How does a small protein hold on to a surface that is part oil and part charge? This site offers helices lined with nonpolar side chains, interspersed with acids, bases and the exposed backbone of a loop. A binder has to cover the greasy parts without stranding polar groups away from water. The target is a TetR/AcrR family transcriptional regulator from Virgibacillus, possibly just one domain of it. Every structure and binding outcome here is computed, and none has been measured.

The target sequence: MRKGQKTRQMIVEQSRKLFAEKGYDMTKTMHIADQCGVSEATIYKYFNSKLDLLMETISHEKLEIPESSSLHHKRTEELLELYVRQLTRAVLTNFEQYAILFRETPLHEEISKKYVQYTYEQNEVSKELQVRINNGDLSGVCDFELLNVGIISSIIAMSTHHRIHKGKQTSLFDEQKIEQFVDFILHGALRS

The starting design, a 63-residue minibinder: SFREFAPPLVEAAYMLAQQIRSGKPSPEMAEKLRELARKFLDVAAKYLGPDDPEIRRVREMLR

Folding the sequences together gives this model.
């Protein structure tokens, strides 16, 4: 790994730790620089903003990726179910990052591409689903980008609503609730 | 039941309406977001009724 790539990775890792310890708002780039033993100027050499750095901290560790050969035999509805489940888990694992993104940055094409890129890495389900949706194989969904925005915004809204009524420490999304949400998306929302 | 998902779906539509009003999405993207937000409101109206005050407010934002 090149020297610059090692420095970049260190900054991301230390940022992840500080964001988890202090929260995004309370973490300053100078705190990150101090923790890394670099200048703030060095942070900005690699990252345009604290928000861009936050997005680099998104974790893929909870995603399961089926083998590609088994995906080609699945119906588009089955692929959609797998994808919605995977995306829901990814958003919940990285809830603060996605919530902050929707709060601080207007949604537009470049941001939606970052969401797809995050879930797309080594994810054959999203690759196959994107092709099928763009070819018109799924009624009620006009493109993959819009599907992602809809699912992510729904999860953020539902998680925020739950925290207001149940408290910040209680997750709406245990396994049963995830199944209910996936069912709602597939059969309550998209079939309208 | 699906009813519990309806109020948060109105909130999601509101988030999309705010993005549209920011003026930063391209006209093409803004129209896509408007269509999505209206779909969310249509789904929510099935469970909350078409006259729900928050649904009406967000529909106005989307005009």
């Amino acid at each position: 790994m090149r020297k610059g790539q090692k420095t970049r990775q260190m900054i991301v890792e230390q940022s992840r730790k500080l964001f988890a310890e202090k929260g995004y708002d309370m973490t300053k780039t100078m705190h990150i620089a101090d923790q890394c033993g670099v200048s703030e100027a060095t942070i900005y050499k690699y990252f345009n903003s604290k928000l861009d750095l936050l997005m680099e901290t998104i974790s893929h560790e909870k995603l399961e990726i089926p083998e590609s050969s088994s995906l080609h035999h699945k119906r588009t509805e089955e692929l959609l179910e797998l994808y919605v489940r995977q995306l829901t888990r990814a958003v919940l694992t990285n809830f603060e990052q996605y919530a902050i993104l929707f709060r601080e940055t207007p949604l537009h094409e470049e941001i939606s591409k970052k969401y797809v890129q995050y879930t797309y890495e080594q994810n054959e389900v999203s690759k196959e689903l994107q092709v099928r949706i763009n070819n018109g194989d799924l009624s009620g969904v006009c493109d993959f980008e819009l599907l992602n925005v809809g699912i992510i915004s729904s999860i953020i809204a539902m998680s925020t609503h739950h925290r207001i009524h149940k408290g910040k420490q209680t997750s709406l999304f245990d396994e049963q609730k995830i199944e209910q949400f996936v069912d709602f998306i597939l059969h309550g929302a998209l079939r309208s | 039941s699906f009813r519990e998902f309806a109020p948060p779906l109105v909130e999601a539509a509101y988030m999309l309406a705010q993005q549209i009003r920011s003026g930063k999405p391209s006209p093409e993207m803004a129209e896509k977001l408007r269509e999505l937000a209206r779909k969310f409101l249509d789904v929510a109206a099935k469970y909350l009724g078409p006259d729900d005050p928050e649904i009406r407010r967000v529909r106005e934002m989307l005009r």

The binder's first helix runs from Phe2 and Phe5, near the target's Phe184, to Met15 and Gln19, near the target's Phe102 and Pro106. A loop leads into a second helix, which lies along the target's Leu146, Val149 and Gly150. Each mutant is compared with the parent sequence, meaning the best design so far.

Does E4K together with M29E give the target a stronger partner? No, a weaker one is predicted. In the first helix, the binder's Glu4 forms a salt bridge with the target's Lys177. Lysine gives that up for a hydrogen bond to Gln180, and the binder's Phe5 loses contact with Lys177 too. In the second helix, Met29 rests against the target's Glu109, which the new glutamate only grazes. Both mutations bring like charges together, so either could be responsible.

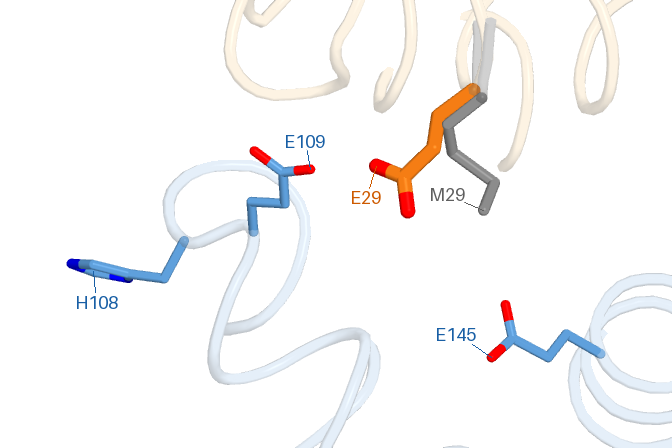
M29E near the target's His108, Glu109 and Glu145, with the old side chain in gray, the new one in orange and target residues in blue. These views use one predicted model apiece and draw its polar contacts as dashes; the text counts only contacts that most of the models share.

What do F2Y and F5L do to affinity? Predicted affinity decreases. The binder's Phe2 lies against the target's Asp183, Phe184, His187 and Gly188. Tyrosine adds hydrogen bonds to Asp183 but leaves His187 and Gly188. The binder's Phe5 nestles among the target's Met158, Lys177, Gln180, Phe181 and Phe184, of which leucine reaches only Gln180 and Phe184. Contacts along the second helix shift as well. The new hydrogen bonds apparently cannot make up for the lost packing.

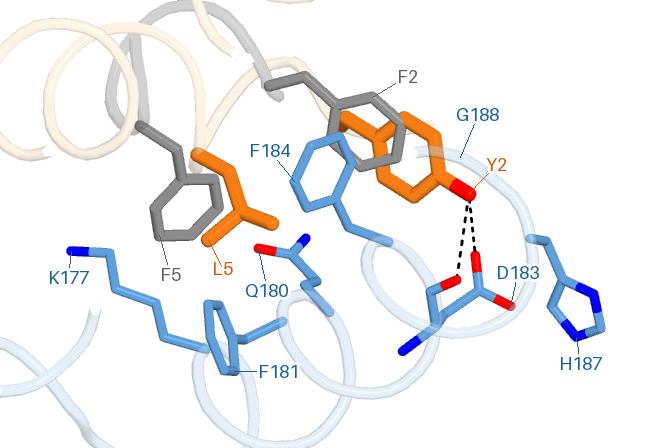
F2Y and F5L with the target's Lys177, Gln180, Phe181, Asp183, Phe184, His187 and Gly188.

Is F5R with L16Q worth making? Probably not: predicted binding falls sharply, and the model finds no reliable placement for the binder. Arginine would put a positive charge into Phe5's largely oily pocket, beside the target's Lys177. Leu16, also in the first helix, only brushes the target's Val149 and Ser153, though it might support the binder's own fold. Either loss of a hydrophobic side chain could matter.

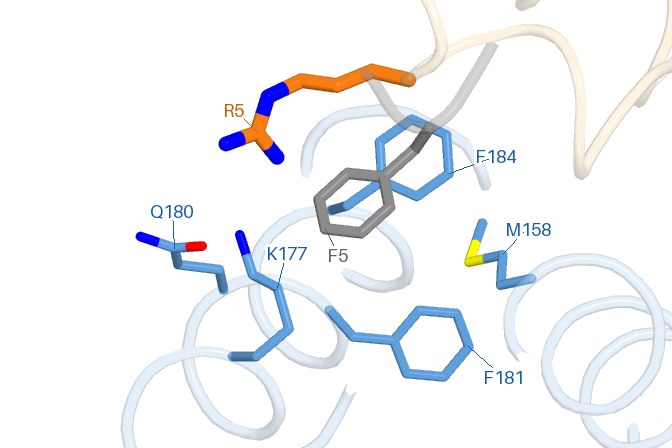
F5R, laid onto the parent's pose, with the target's Met158, Lys177, Gln180, Phe181 and Phe184.

Would F2L make a stronger partner? No, the prediction is a weaker one. Leucine keeps the contact with the target's Phe184 but loses Asp183, His187 and Gly188. With no other mutation involved, this suggests that being hydrophobic is not enough here, and that the broad, flat ring covers surface a smaller, branched side chain misses.

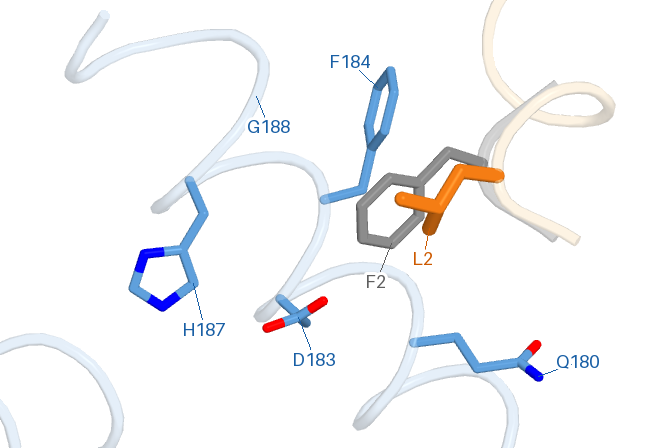
F2L with the target's Gln180, Asp183, Phe184, His187 and Gly188.

How does L33Q affect affinity? Computed affinity goes down. Leu33, in the second helix, makes only glancing contact with the target's Leu146 and Val149, and glutamine is just as marginal beside Leu107 and His108. These contacts do little to explain the drop. Perhaps leucine helps hold the binder's helices in position.

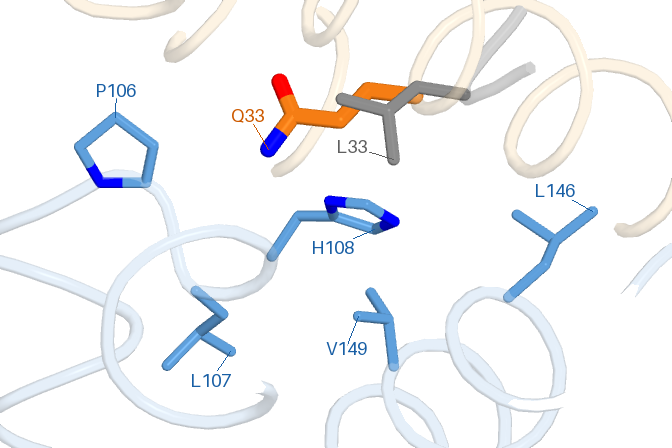
L33Q with the target's Pro106, Leu107, His108, Leu146 and Val149.

What about M15L, is that worth it? Not for binding, where no real change is expected. The binder's Met15 fits against the target's Phe102, Ile156 and Ala157. Leucine keeps Ile156 and Ala157 but loses Phe102, while the binder's Met29 picks up the target's His108. This patch seems to accept another nonpolar side chain of similar size, but with no gain, the parent keeps methionine.

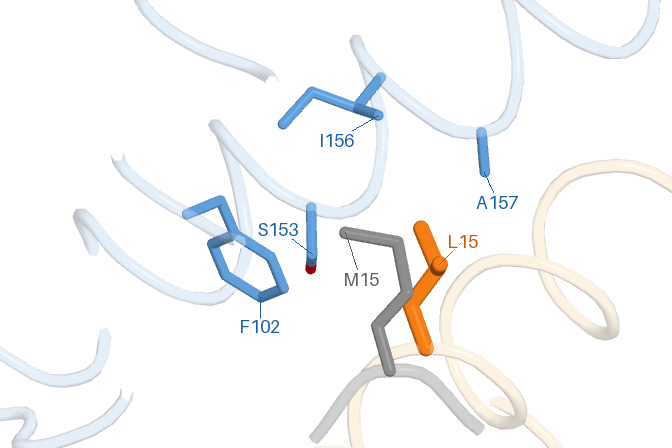
M15L with the target's Phe102, Ser153, Ile156 and Ala157.

Could F5H and K24D together give the target a stronger partner? No, a far weaker one is predicted, with no trustworthy bound structure. Histidine offers a ring in place of Phe5, but a smaller, more polar one, which plausibly suits the pocket by the target's Met158 and Phe181 poorly. Aspartate shortens the loop residue Lys24, which leans on the target's Pro106, and reverses its charge. The two effects cannot be separated.

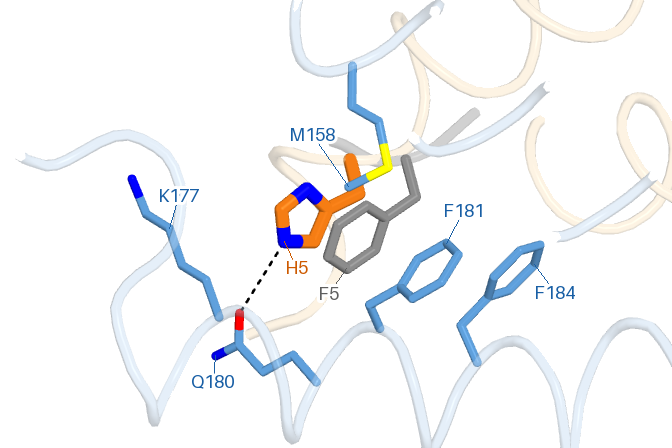
F5H with the target's Met158, Lys177, Gln180, Phe181 and Phe184.

What is the effect of F5W with P8Q? Modelled affinity decreases. Tryptophan retains the target's Met158, Lys177 and Phe181 and reaches Leu172 and Phe173, but it leaves Gln180 and Phe184. A turn along the helix, Pro8 touches the target's Met158 and His161, whereas glutamine keeps only Met158. The binder's Phe40 gains the target's Ala189. The larger ring may sit less well, or the loss of proline may be the cost.

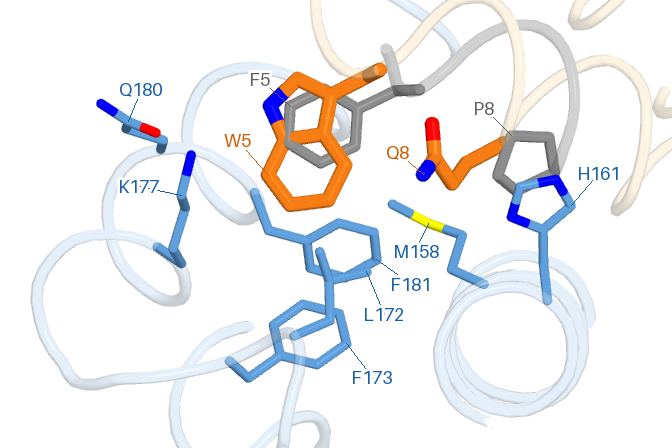
F5W and P8Q with the target's Met158, His161, Leu172, Phe173, Lys177, Gln180 and Phe181.

Is Q19R worth a try? Not for binding in this parent, as the prediction hardly moves. Gln19, late in the first helix, rests against the target's Pro106. Arginine instead donates a hydrogen bond to the backbone of Thr105. It looks like an even trade, and the mutation is not kept.

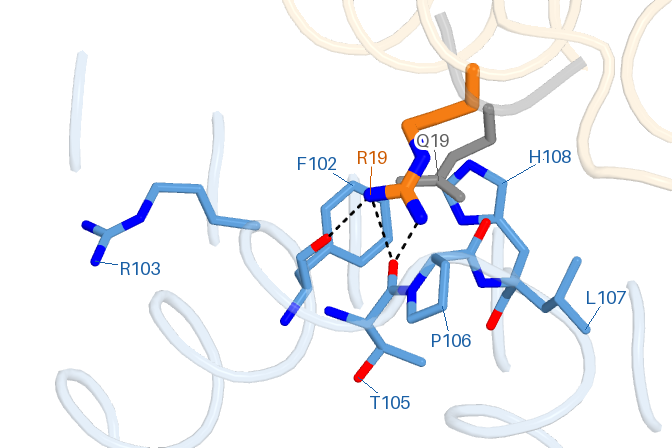
Q19R with the target's Phe102, Arg103, Thr105, Pro106, Leu107 and His108.

Does P25G make the binder a stronger partner? No, an equivalent one is predicted. Pro25, in the binder's loop, skims the target's Leu107 and His108, and glycine skims only His108. The binder's Met29 and Leu33 both settle against His108. Glycine should loosen the loop, but there is little contact here to lose.

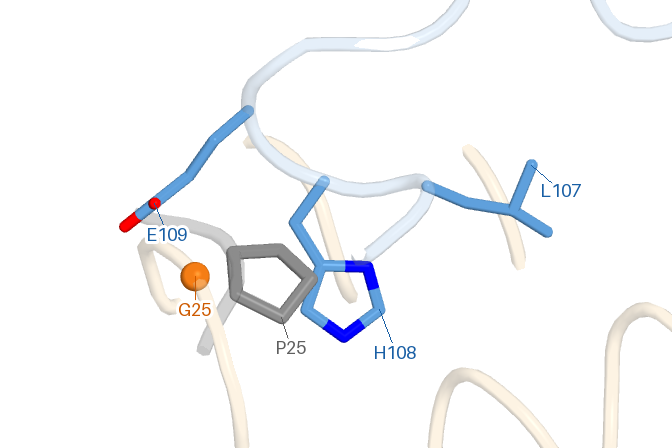
P25G with the target's Leu107, His108 and Glu109.

How does affinity respond to K24E? There is no discernible effect in the prediction. The binder's Lys24 lies against the target's Pro106, and glutamate moves over to Leu107. Neither forms a salt bridge, which may be why reversing the charge matters so little. It also hints that negative charge at this position was not, by itself, the trouble with F5H and K24D.

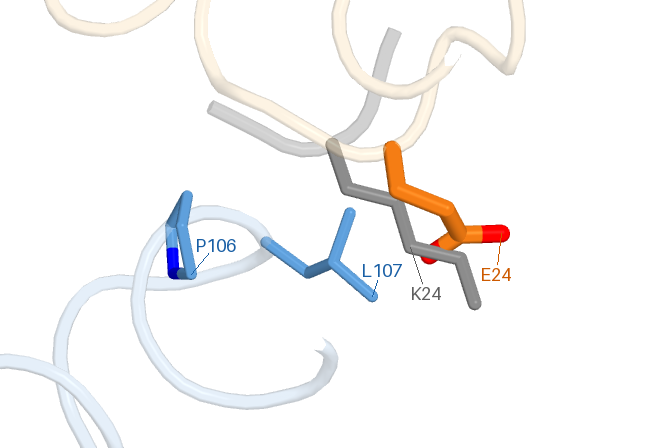
K24E with the target's Pro106 and Leu107.

Would E11I be worth making? Probably, yes, since a gain in binding is predicted. Glu11, in the first helix, hydrogen-bonds to the target's His161. Isoleucine gives up that bond and presses against both His161 and Ala157. A hydrogen bond that competes with water can be worth little, and covering nonpolar surface probably pays more here. E11I becomes part of the parent sequence.

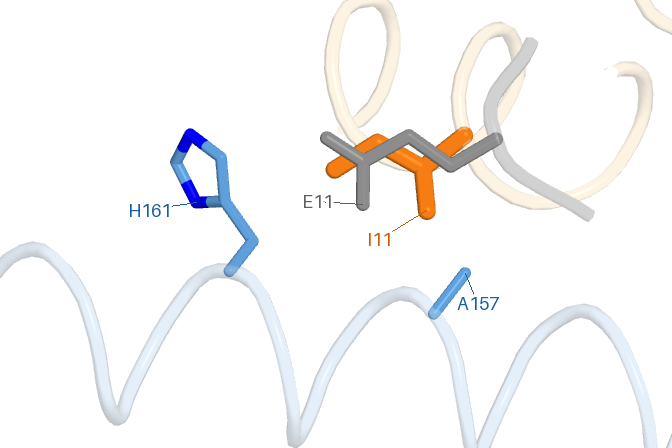
E11I with the target's Ala157 and His161.

On this new parent, does F5L give the target a stronger partner? No, the model makes it a weaker one. Leucine holds on to the target's Phe184 but loses Met158, Lys177, Gln180 and Phe181. The binder's Phe2 slips off Gly188, although Lys39 and Phe40 gain the target's Ala189. This mutant isolates position 5, and suggests that leucine is too small to fill the pocket.

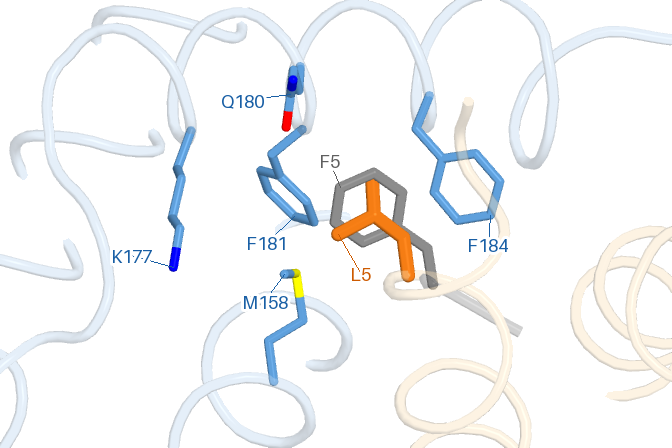
F5L with the target's Met158, Lys177, Gln180, Phe181 and Phe184.

What happens to affinity with E4I and M15H? Predicted affinity drops steeply. Isoleucine cannot form Glu4's salt bridge and scarcely reaches the target's Lys177 or Gln180. Histidine at position 15 keeps the target's Phe102 but loses Ile156 and Ala157, the very contacts that the tolerated leucine preserved. A broken charge pair and a polar ring on an oily patch are both plausible causes.

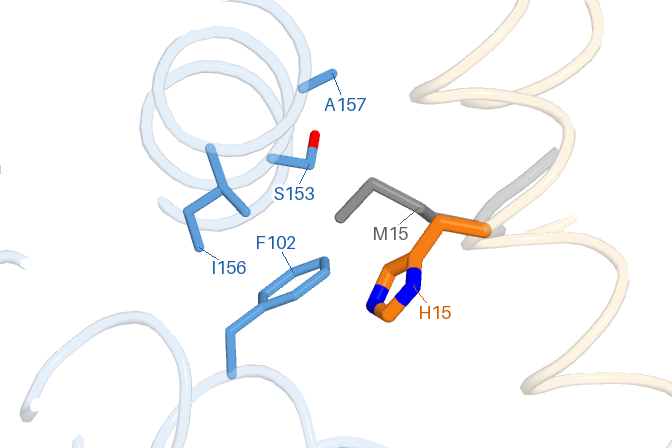
M15H with the target's Phe102, Ser153, Ile156 and Ala157.

Is Q19R worth making alongside M29W? Probably, yes: binding is predicted to improve. In this parent, Gln19 touches the target's Pro106 and hydrogen-bonds to the backbone of Phe102. Arginine bonds to the backbones of both Phe102 and Arg103 and lies along Arg103 and Leu107. Met29 now only grazes the target's Glu145, whereas tryptophan spreads across Leu107, His108, Glu145 and Leu146 and hydrogen-bonds to the backbone of Leu107. The binder's Lys24 also gains a bond to the backbone of Glu104.

Q19R alone was neutral on the earlier parent, which points toward tryptophan, but M29W is never tested alone and the two may cooperate. Both are carried forward.

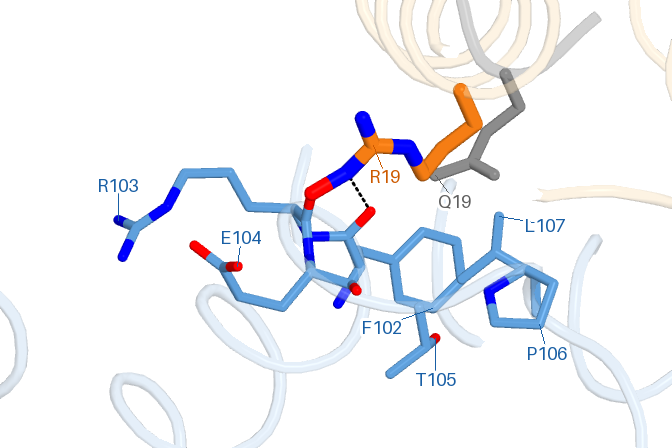
Q19R with the target's Phe102, Arg103, Glu104, Thr105, Pro106 and Leu107.

The best design overall combines E11I, Q19R and M29W. It has a confidently modelled interface and is predicted to bind far better than the starting design.

Its sequence: SFREFAPPLVIAAYMLAQRIRSGKPSPEWAEKLRELARKFLDVAAKYLGPDDPEIRRVREMLR

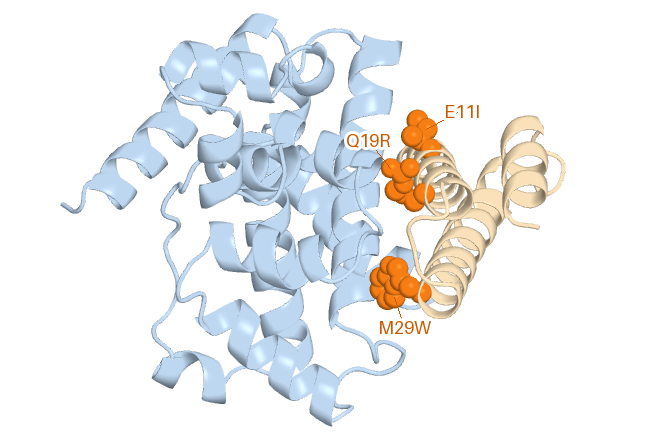
The whole final complex, with the target in pale blue, the binder in pale orange and the side chains that differ from the start as orange spheres.

So what does this target want? The predictions favor phenylalanine at binder positions 2 and 5, around the target's Phe184. Leucine falls short at either, and every paired mutant that replaces Phe5 also fares worse. They favor nonpolar side chains near the target's Ala157, with isoleucine at 11 and methionine or leucine at 15. Against the target's stretch from Phe102 to His108, they favor Arg19 and Trp29 together, long or broad side chains that both cover surface and hydrogen-bond to backbone.

Leu33 is worth keeping, and probably so is Glu4 opposite the target's Lys177, though it is only changed in paired mutants. The second helix's Lys32, Leu36, Phe40 and Val43 make contacts in both the starting and final designs but are untested. Loop positions 24 and 25 look more forgiving. The predictions argue against shrinking the aromatic anchors and, more tentatively, against polar residues on the oily patches or like charges facing each other.